Interviewer: The target is a C2 domain-containing protein from Musaceae, with this sequence: MSKGELEVLLVDAKGLAGADVIGKIDPYVVIQYRDQERKSRIARNQGRNPIWNQTLKFPVYSSAINNPIQHKLTLRIMDYDTVTADDFIGHATIHVGEVIASGMEKGIAELPPTKYRVVLEDKRYHGAIRVGVTFRTMVEED

The starting minibinder is: MSEEKRKRIEFLERLSEIVYKAQLELDEAVDELARAEGSEEEYAEELRLAEKIFRELQRMDNAVDERLEAVKAQ

Designer: All the structures are computed, and each change in binding reflects how a prediction rates that variant's interface, with nothing measured.

Interviewer: What happens with L24I in the binder's first helix?

Designer: Predicted affinity decreases. The leucine only grazes target K123, yet with isoleucine the binder has no reliable placement. Branching close to the backbone may suit this helix less well, but so light a contact explains little.

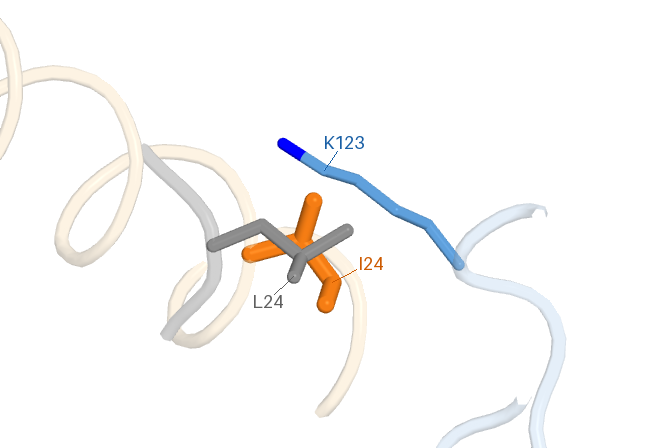
Binder L24I beside target K123, with the old side chain gray, the new one orange and target residues blue. In every panel, a dashed line is a polar contact in that particular model; some don't hold up in repeat predictions, and the text doesn't count them.

Interviewer: And E69Q, in the binder's second helix?

Designer: It is predicted to be neutral. Neither glutamate nor glutamine keeps a steady contact with the target, so this negative charge seems dispensable. The starting sequence remains the best design so far.

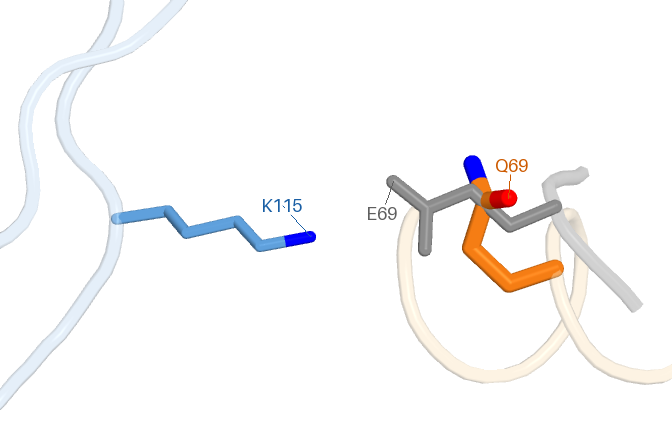
Binder E69Q, shown with target K115.

Interviewer: What if binder L24 loses its side chain, with L24G?

Designer: Predicted affinity falls. The light touch on target K123 gives way to an uncertain pose. Leucine favors helices more than either glycine or isoleucine, so its value here may lie partly in supporting the binder's own shape.

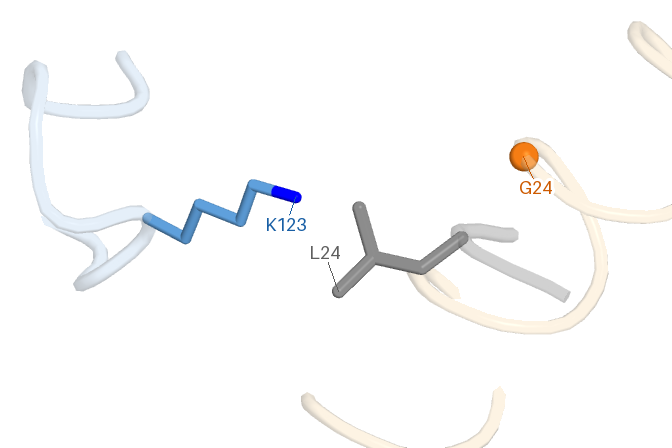
Binder L24G next to target K123.

Interviewer: How does Y20F fare, in the first helix?

Designer: Predicted affinity is essentially unchanged. The tyrosine rests against target R117, V119 and Y125 and hydrogen-bonds to the K123 backbone. Phenylalanine gives up that bond, keeps the packing and adds target R124, while binder A34 meets target I69. The hydroxyl appears optional, but the substitution is not kept.

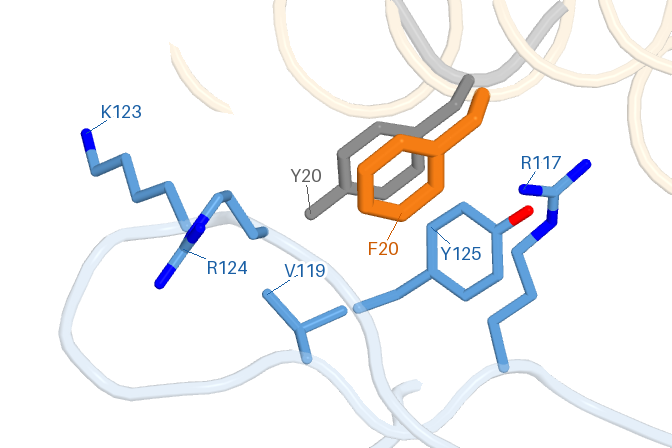
Binder Y20F among target R117, V119, K123, R124 and Y125.

Interviewer: And Y20M at the same position?

Designer: That is predicted to be strongly deleterious. No dependable complex emerges to replace the tyrosine's contacts. Methionine is hydrophobic but flexible, which suggests that the patch around target R117, V119 and Y125 prefers a broad, rigid ring.

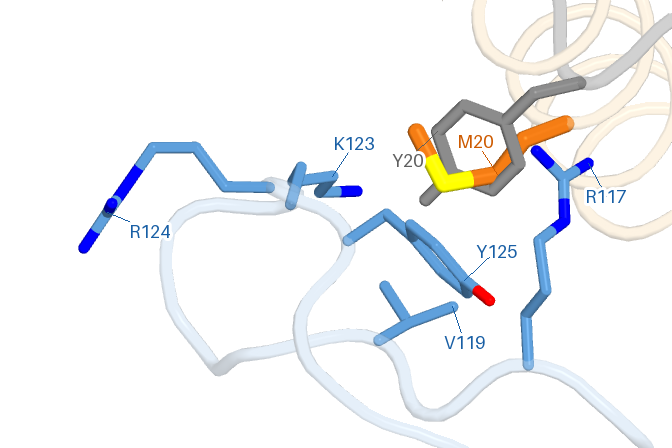
Binder Y20M with target R117, V119, K123, R124 and Y125.

Interviewer: What does E40A do in the second helix?

Designer: It makes little difference to predicted affinity. Alanine lies against target I69, in a loop, just as glutamate does. That contact with a nonpolar side chain apparently needs neither charge nor length.

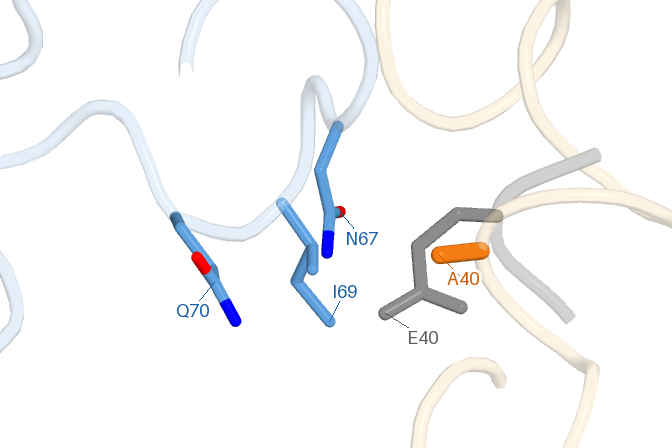
Binder E40A near target N67, I69 and Q70.

Interviewer: What about reversing a binder charge with E69K?

Designer: The reversal is predicted to be deleterious. The glutamate has no lasting contact, but with lysine the pose becomes doubtful. Since uncharged glutamine is tolerated, repulsion from target K115 is a possible cause. The starting design still stands.

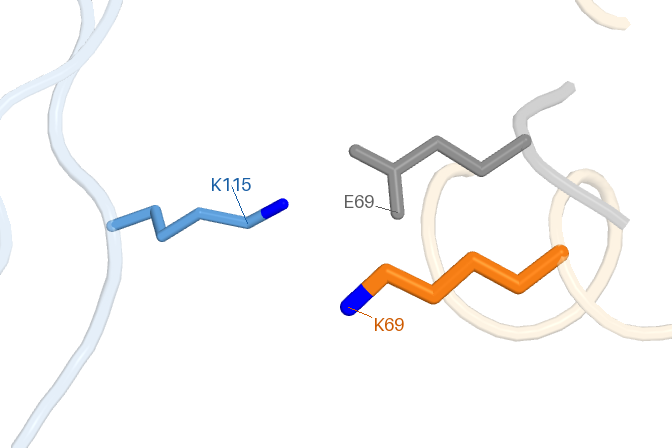
Binder E69K, shown with target K115.

Interviewer: Suppose Y20W, E40D, L47E and F54Y come together.

Designer: Predicted affinity goes down, and the binder's position is unresolved. Originally, binder Y20 covers the patch around target V119, binder E40 and L47 touch target I69, and binder F54 leans on target H95. Tryptophan might be too bulky, or a charge at 47 unwelcome beside isoleucine, but no single substitution can be blamed.

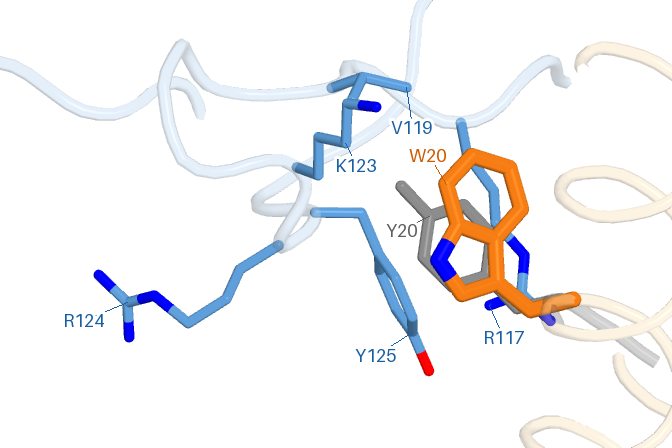
Binder Y20W with target R117, V119, K123, R124 and Y125.

Interviewer: And Y20P with E51Q, K52E and F54L?

Designer: This combination also lowers predicted affinity. Binder P20 touches target R117 and Y125, and its backbone hydrogen-bonds to Y125, but the V119 and K123 contacts disappear. Binder Q51 trades target G97 for H95, L54 stays against H95, and E52 loses the lysine's faint touch on target E98.

Elsewhere, binder K21, D27 and D31 gain polar contacts with target Y125, H95 and K72, respectively, while binder S16 and Q58 lose hydrogen bonds. Proline may distort the first helix, though its effect is not isolated.

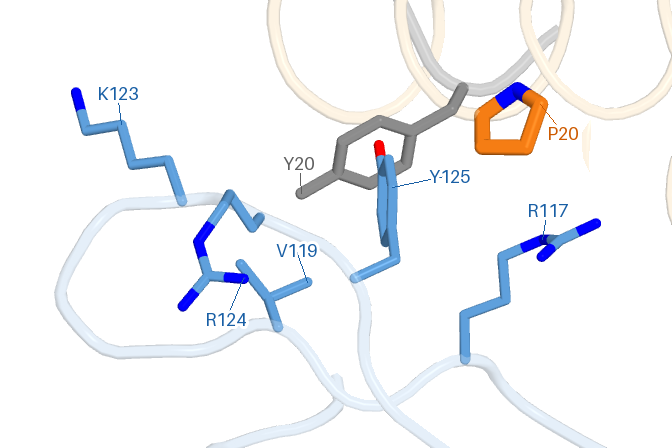
Binder Y20P with target R117, V119, K123, R124 and Y125.

Interviewer: What comes of Q58E, in the second helix?

Designer: Predicted affinity drops sharply. The glutamine lies against target Y116 and hydrogen-bonds to the K115 backbone, whereas glutamate leaves no trustworthy pose. The two are similar in shape, but glutamate is charged and cannot donate a hydrogen bond, either of which could matter so close to the target's backbone.

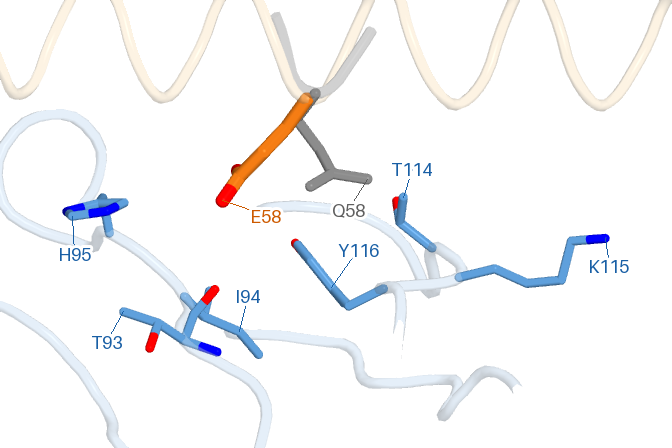
Binder Q58E with target T93, I94, H95, T114, K115 and Y116.

Interviewer: And E51K, on that same helix?

Designer: It is predicted to be highly deleterious. The glutamate sits against target G97 and hydrogen-bonds to its backbone; with lysine, the binder has no clear placement. G97 begins a short helix, where exposed backbone NH groups tend to welcome a negative charge, so a long, positive side chain plausibly fits badly.

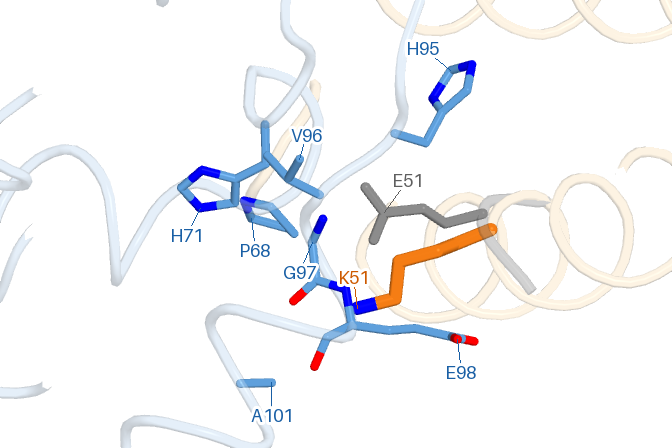
Binder E51K, laid onto the earlier design's pose, with target P68, H71, H95, V96, G97, E98 and A101.

Interviewer: How about F54Q?

Designer: Predicted affinity increases, making this the best design so far. Glutamine rests on target H95 as phenylalanine does, while binder L47 loses its contact with target I69. A slimmer, polar neighbor may suit the histidine, although the contacts do not clearly explain the gain.

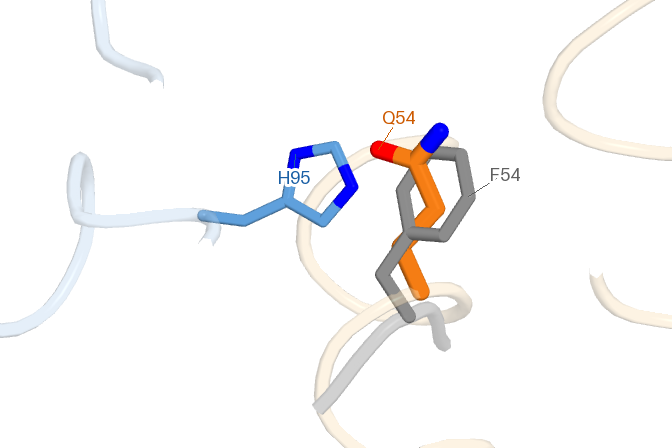
Binder F54Q beside target H95.

Interviewer: With Q54 in place, what does Y20F do?

Designer: Once more it is predicted to be neutral. The ring keeps target R117, V119 and Y125, adds R124 and loses the bond to the K123 backbone. Binder L24 settles against target K123, and binder D31 and R55 form salt bridges with target K72 and E98, respectively. These bring no clear advantage, so only F54Q is carried forward.

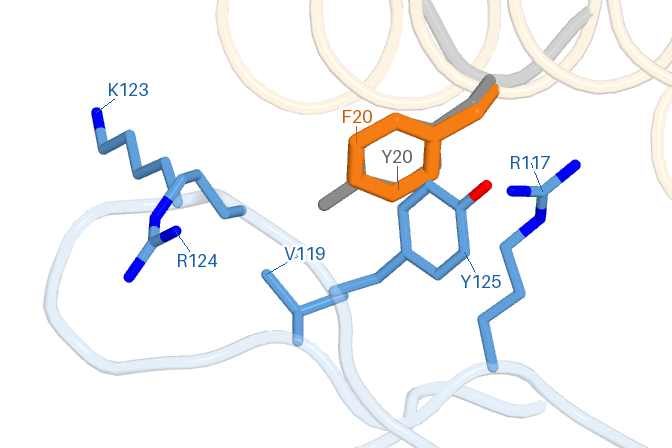
Binder Y20F among target R117, V119, K123, R124 and Y125.

Interviewer: What if Y20F is combined with E17K, E40D and L47H?

Designer: The set is predicted to be beneficial and becomes the best design so far. Binder K17 only brushes target Y125, where glutamate makes a hydrogen bond, and F20 spreads across target R117, V119, K123, R124 and Y125. At the target's loop, binder D40 lies against N67 and I69, where glutamate just skims N67. Binder H47 meets target P68 and I69, where leucine has no steady contact.

Binder D27 also gains a hydrogen bond to target H95, and the D31 and R55 salt bridges appear again. Y20F alone is neutral, so fuller contact with the loop is a plausible contributor, but the credit belongs to the group.

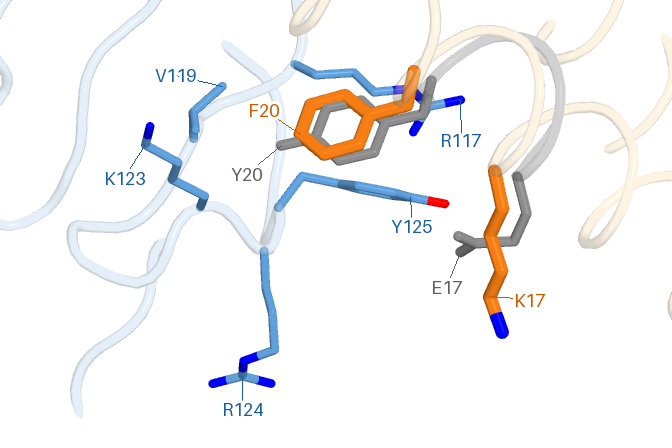
Binder Y20F and E17K with target R117, V119, K123, R124 and Y125.

Interviewer: From there, what about F20L, D31N, A44K and E51L?

Designer: Predicted affinity decreases steeply, and no convincing pose remains. The variant removes binder F20's ring, the charge that pairs binder D31 with target K72, and the carboxylate through which binder E51 bonds to the backbone of target G97 and E98. It also puts a long lysine where binder A44 grazes target P68. Any of these could contribute, and losing the ring echoes Y20M.

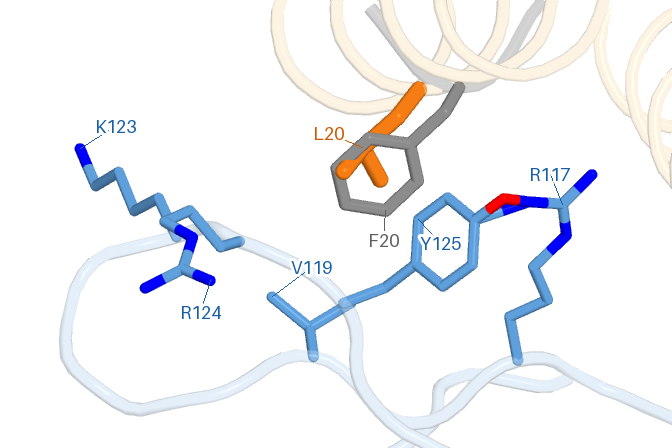
Binder F20L with target R117, V119, K123, R124 and Y125.

Interviewer: What happens when binder Q58 is shortened with Q58N?

Designer: The substitution is predicted to be deleterious. In the best design so far, the glutamine lies against target Y116. Asparagine keeps that contact and bonds to the target K115 backbone, and binder N62 reaches K115, but binder D27 loses its bond to target H95. The shorter side chain may shift how the helices sit, as the local contacts alone do not explain the decline.

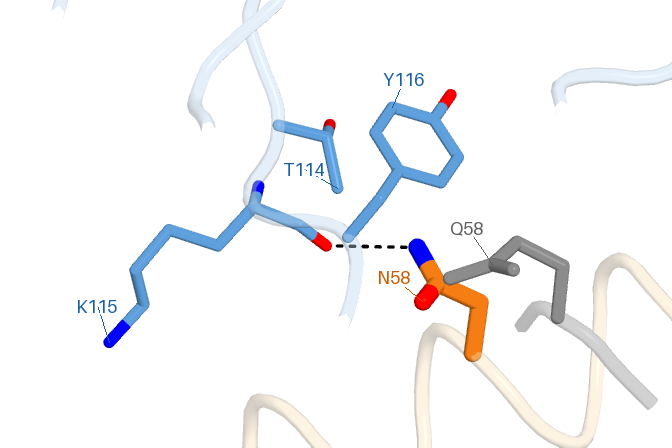
Binder Q58N with target T114, K115 and Y116.

Interviewer: And S16M, E51G, R55L and D61G together?

Designer: Predicted affinity stays about level, and the set is not adopted. Binder M16 lies against target R117 in place of serine's hydrogen bond, and G61 gives up aspartate's contact and salt bridge with R117. Binder G51 loses glutamate's backbone bonds and hardly reaches target E98. Binder L55 touches E98 but lacks arginine's salt bridge and its contacts with target H95 and L111.

New contacts, from binder L24 to target V119 and binder K52 to target E98, may compensate. Glutamate at 51 is thus replaceable in this setting, suggesting that E51K suffers from what lysine brings as well as anything it removes.

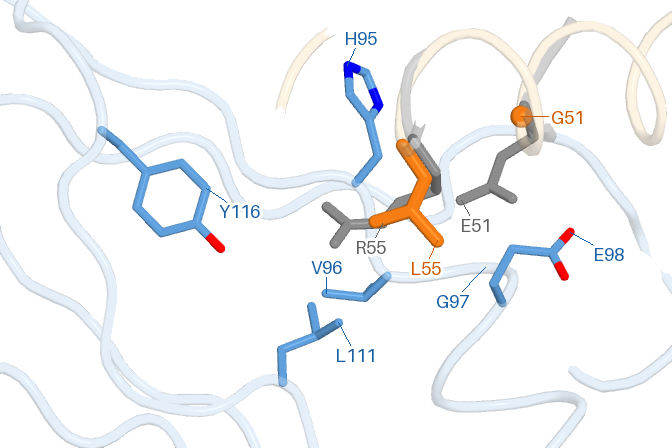
Binder R55L and E51G with target H95, V96, G97, E98, L111 and Y116.

Interviewer: What does D27E do in the first helix?

Designer: It raises predicted affinity and is kept. The aspartate hydrogen-bonds to target H95; glutamate retains that bond and adds a salt bridge to target K72, probably because it reaches farther. The gain comes even though binder R55 loses its salt bridge with target E98.

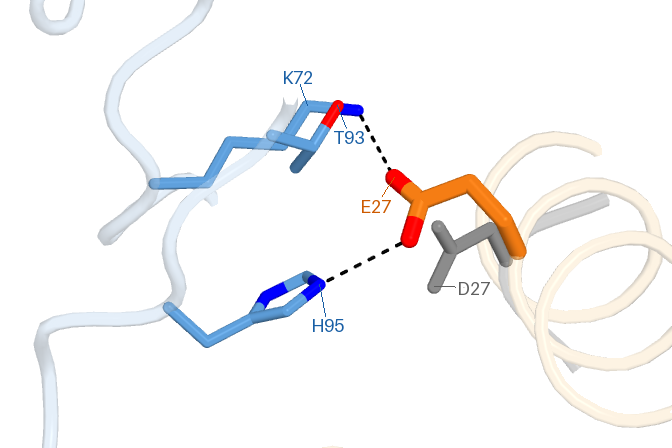
Binder D27E with target K72, T93 and H95.

Interviewer: Which design is best overall?

Designer: That one, carrying E17K, Y20F, D27E, E40D, L47H and F54Q. Its interface is modelled with confidence, and its predicted affinity is far above the starting design's. Its sequence is: MSEEKRKRIEFLERLSKIVFKAQLELEEAVDELARAEGSDEEYAEEHRLAEKIQRELQRMDNAVDERLEAVKAQ

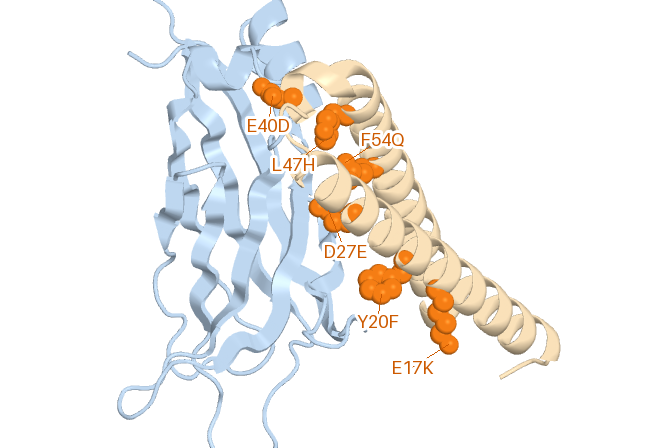
The whole final complex, with the target pale blue, the binder pale orange and side chains that differ from the start as orange spheres.

Interviewer: So what does this target want from a binder?

Designer: The predictions favor phenylalanine or tyrosine at binder position 20, against target R117, V119 and Y125, with leucine nearby at 24. Around target H95 and K72, they favor glutamine at binder 54, which hydrogen-bonds to H95 in the final model, and glutamate at 27, long enough to reach both. Glutamine is preferred at binder 58, beside target Y116 and the K115 backbone.

Acidic side chains complete the modelled interface: binder D31 pairs with target K72, D61 with target R117, and D65 and E69 with target K115, while binder E51 meets the backbone of target G97 and E98. Binder D40 and H47 cover target I69. Not all of these are essential, since 40 and 69 accept uncharged replacements, and 16, 51, 55 and 61 tolerate a joint change.

The predictions argue against methionine at binder 20, isoleucine or glycine at 24, lysine at 51 or 69, and glutamate or asparagine at 58.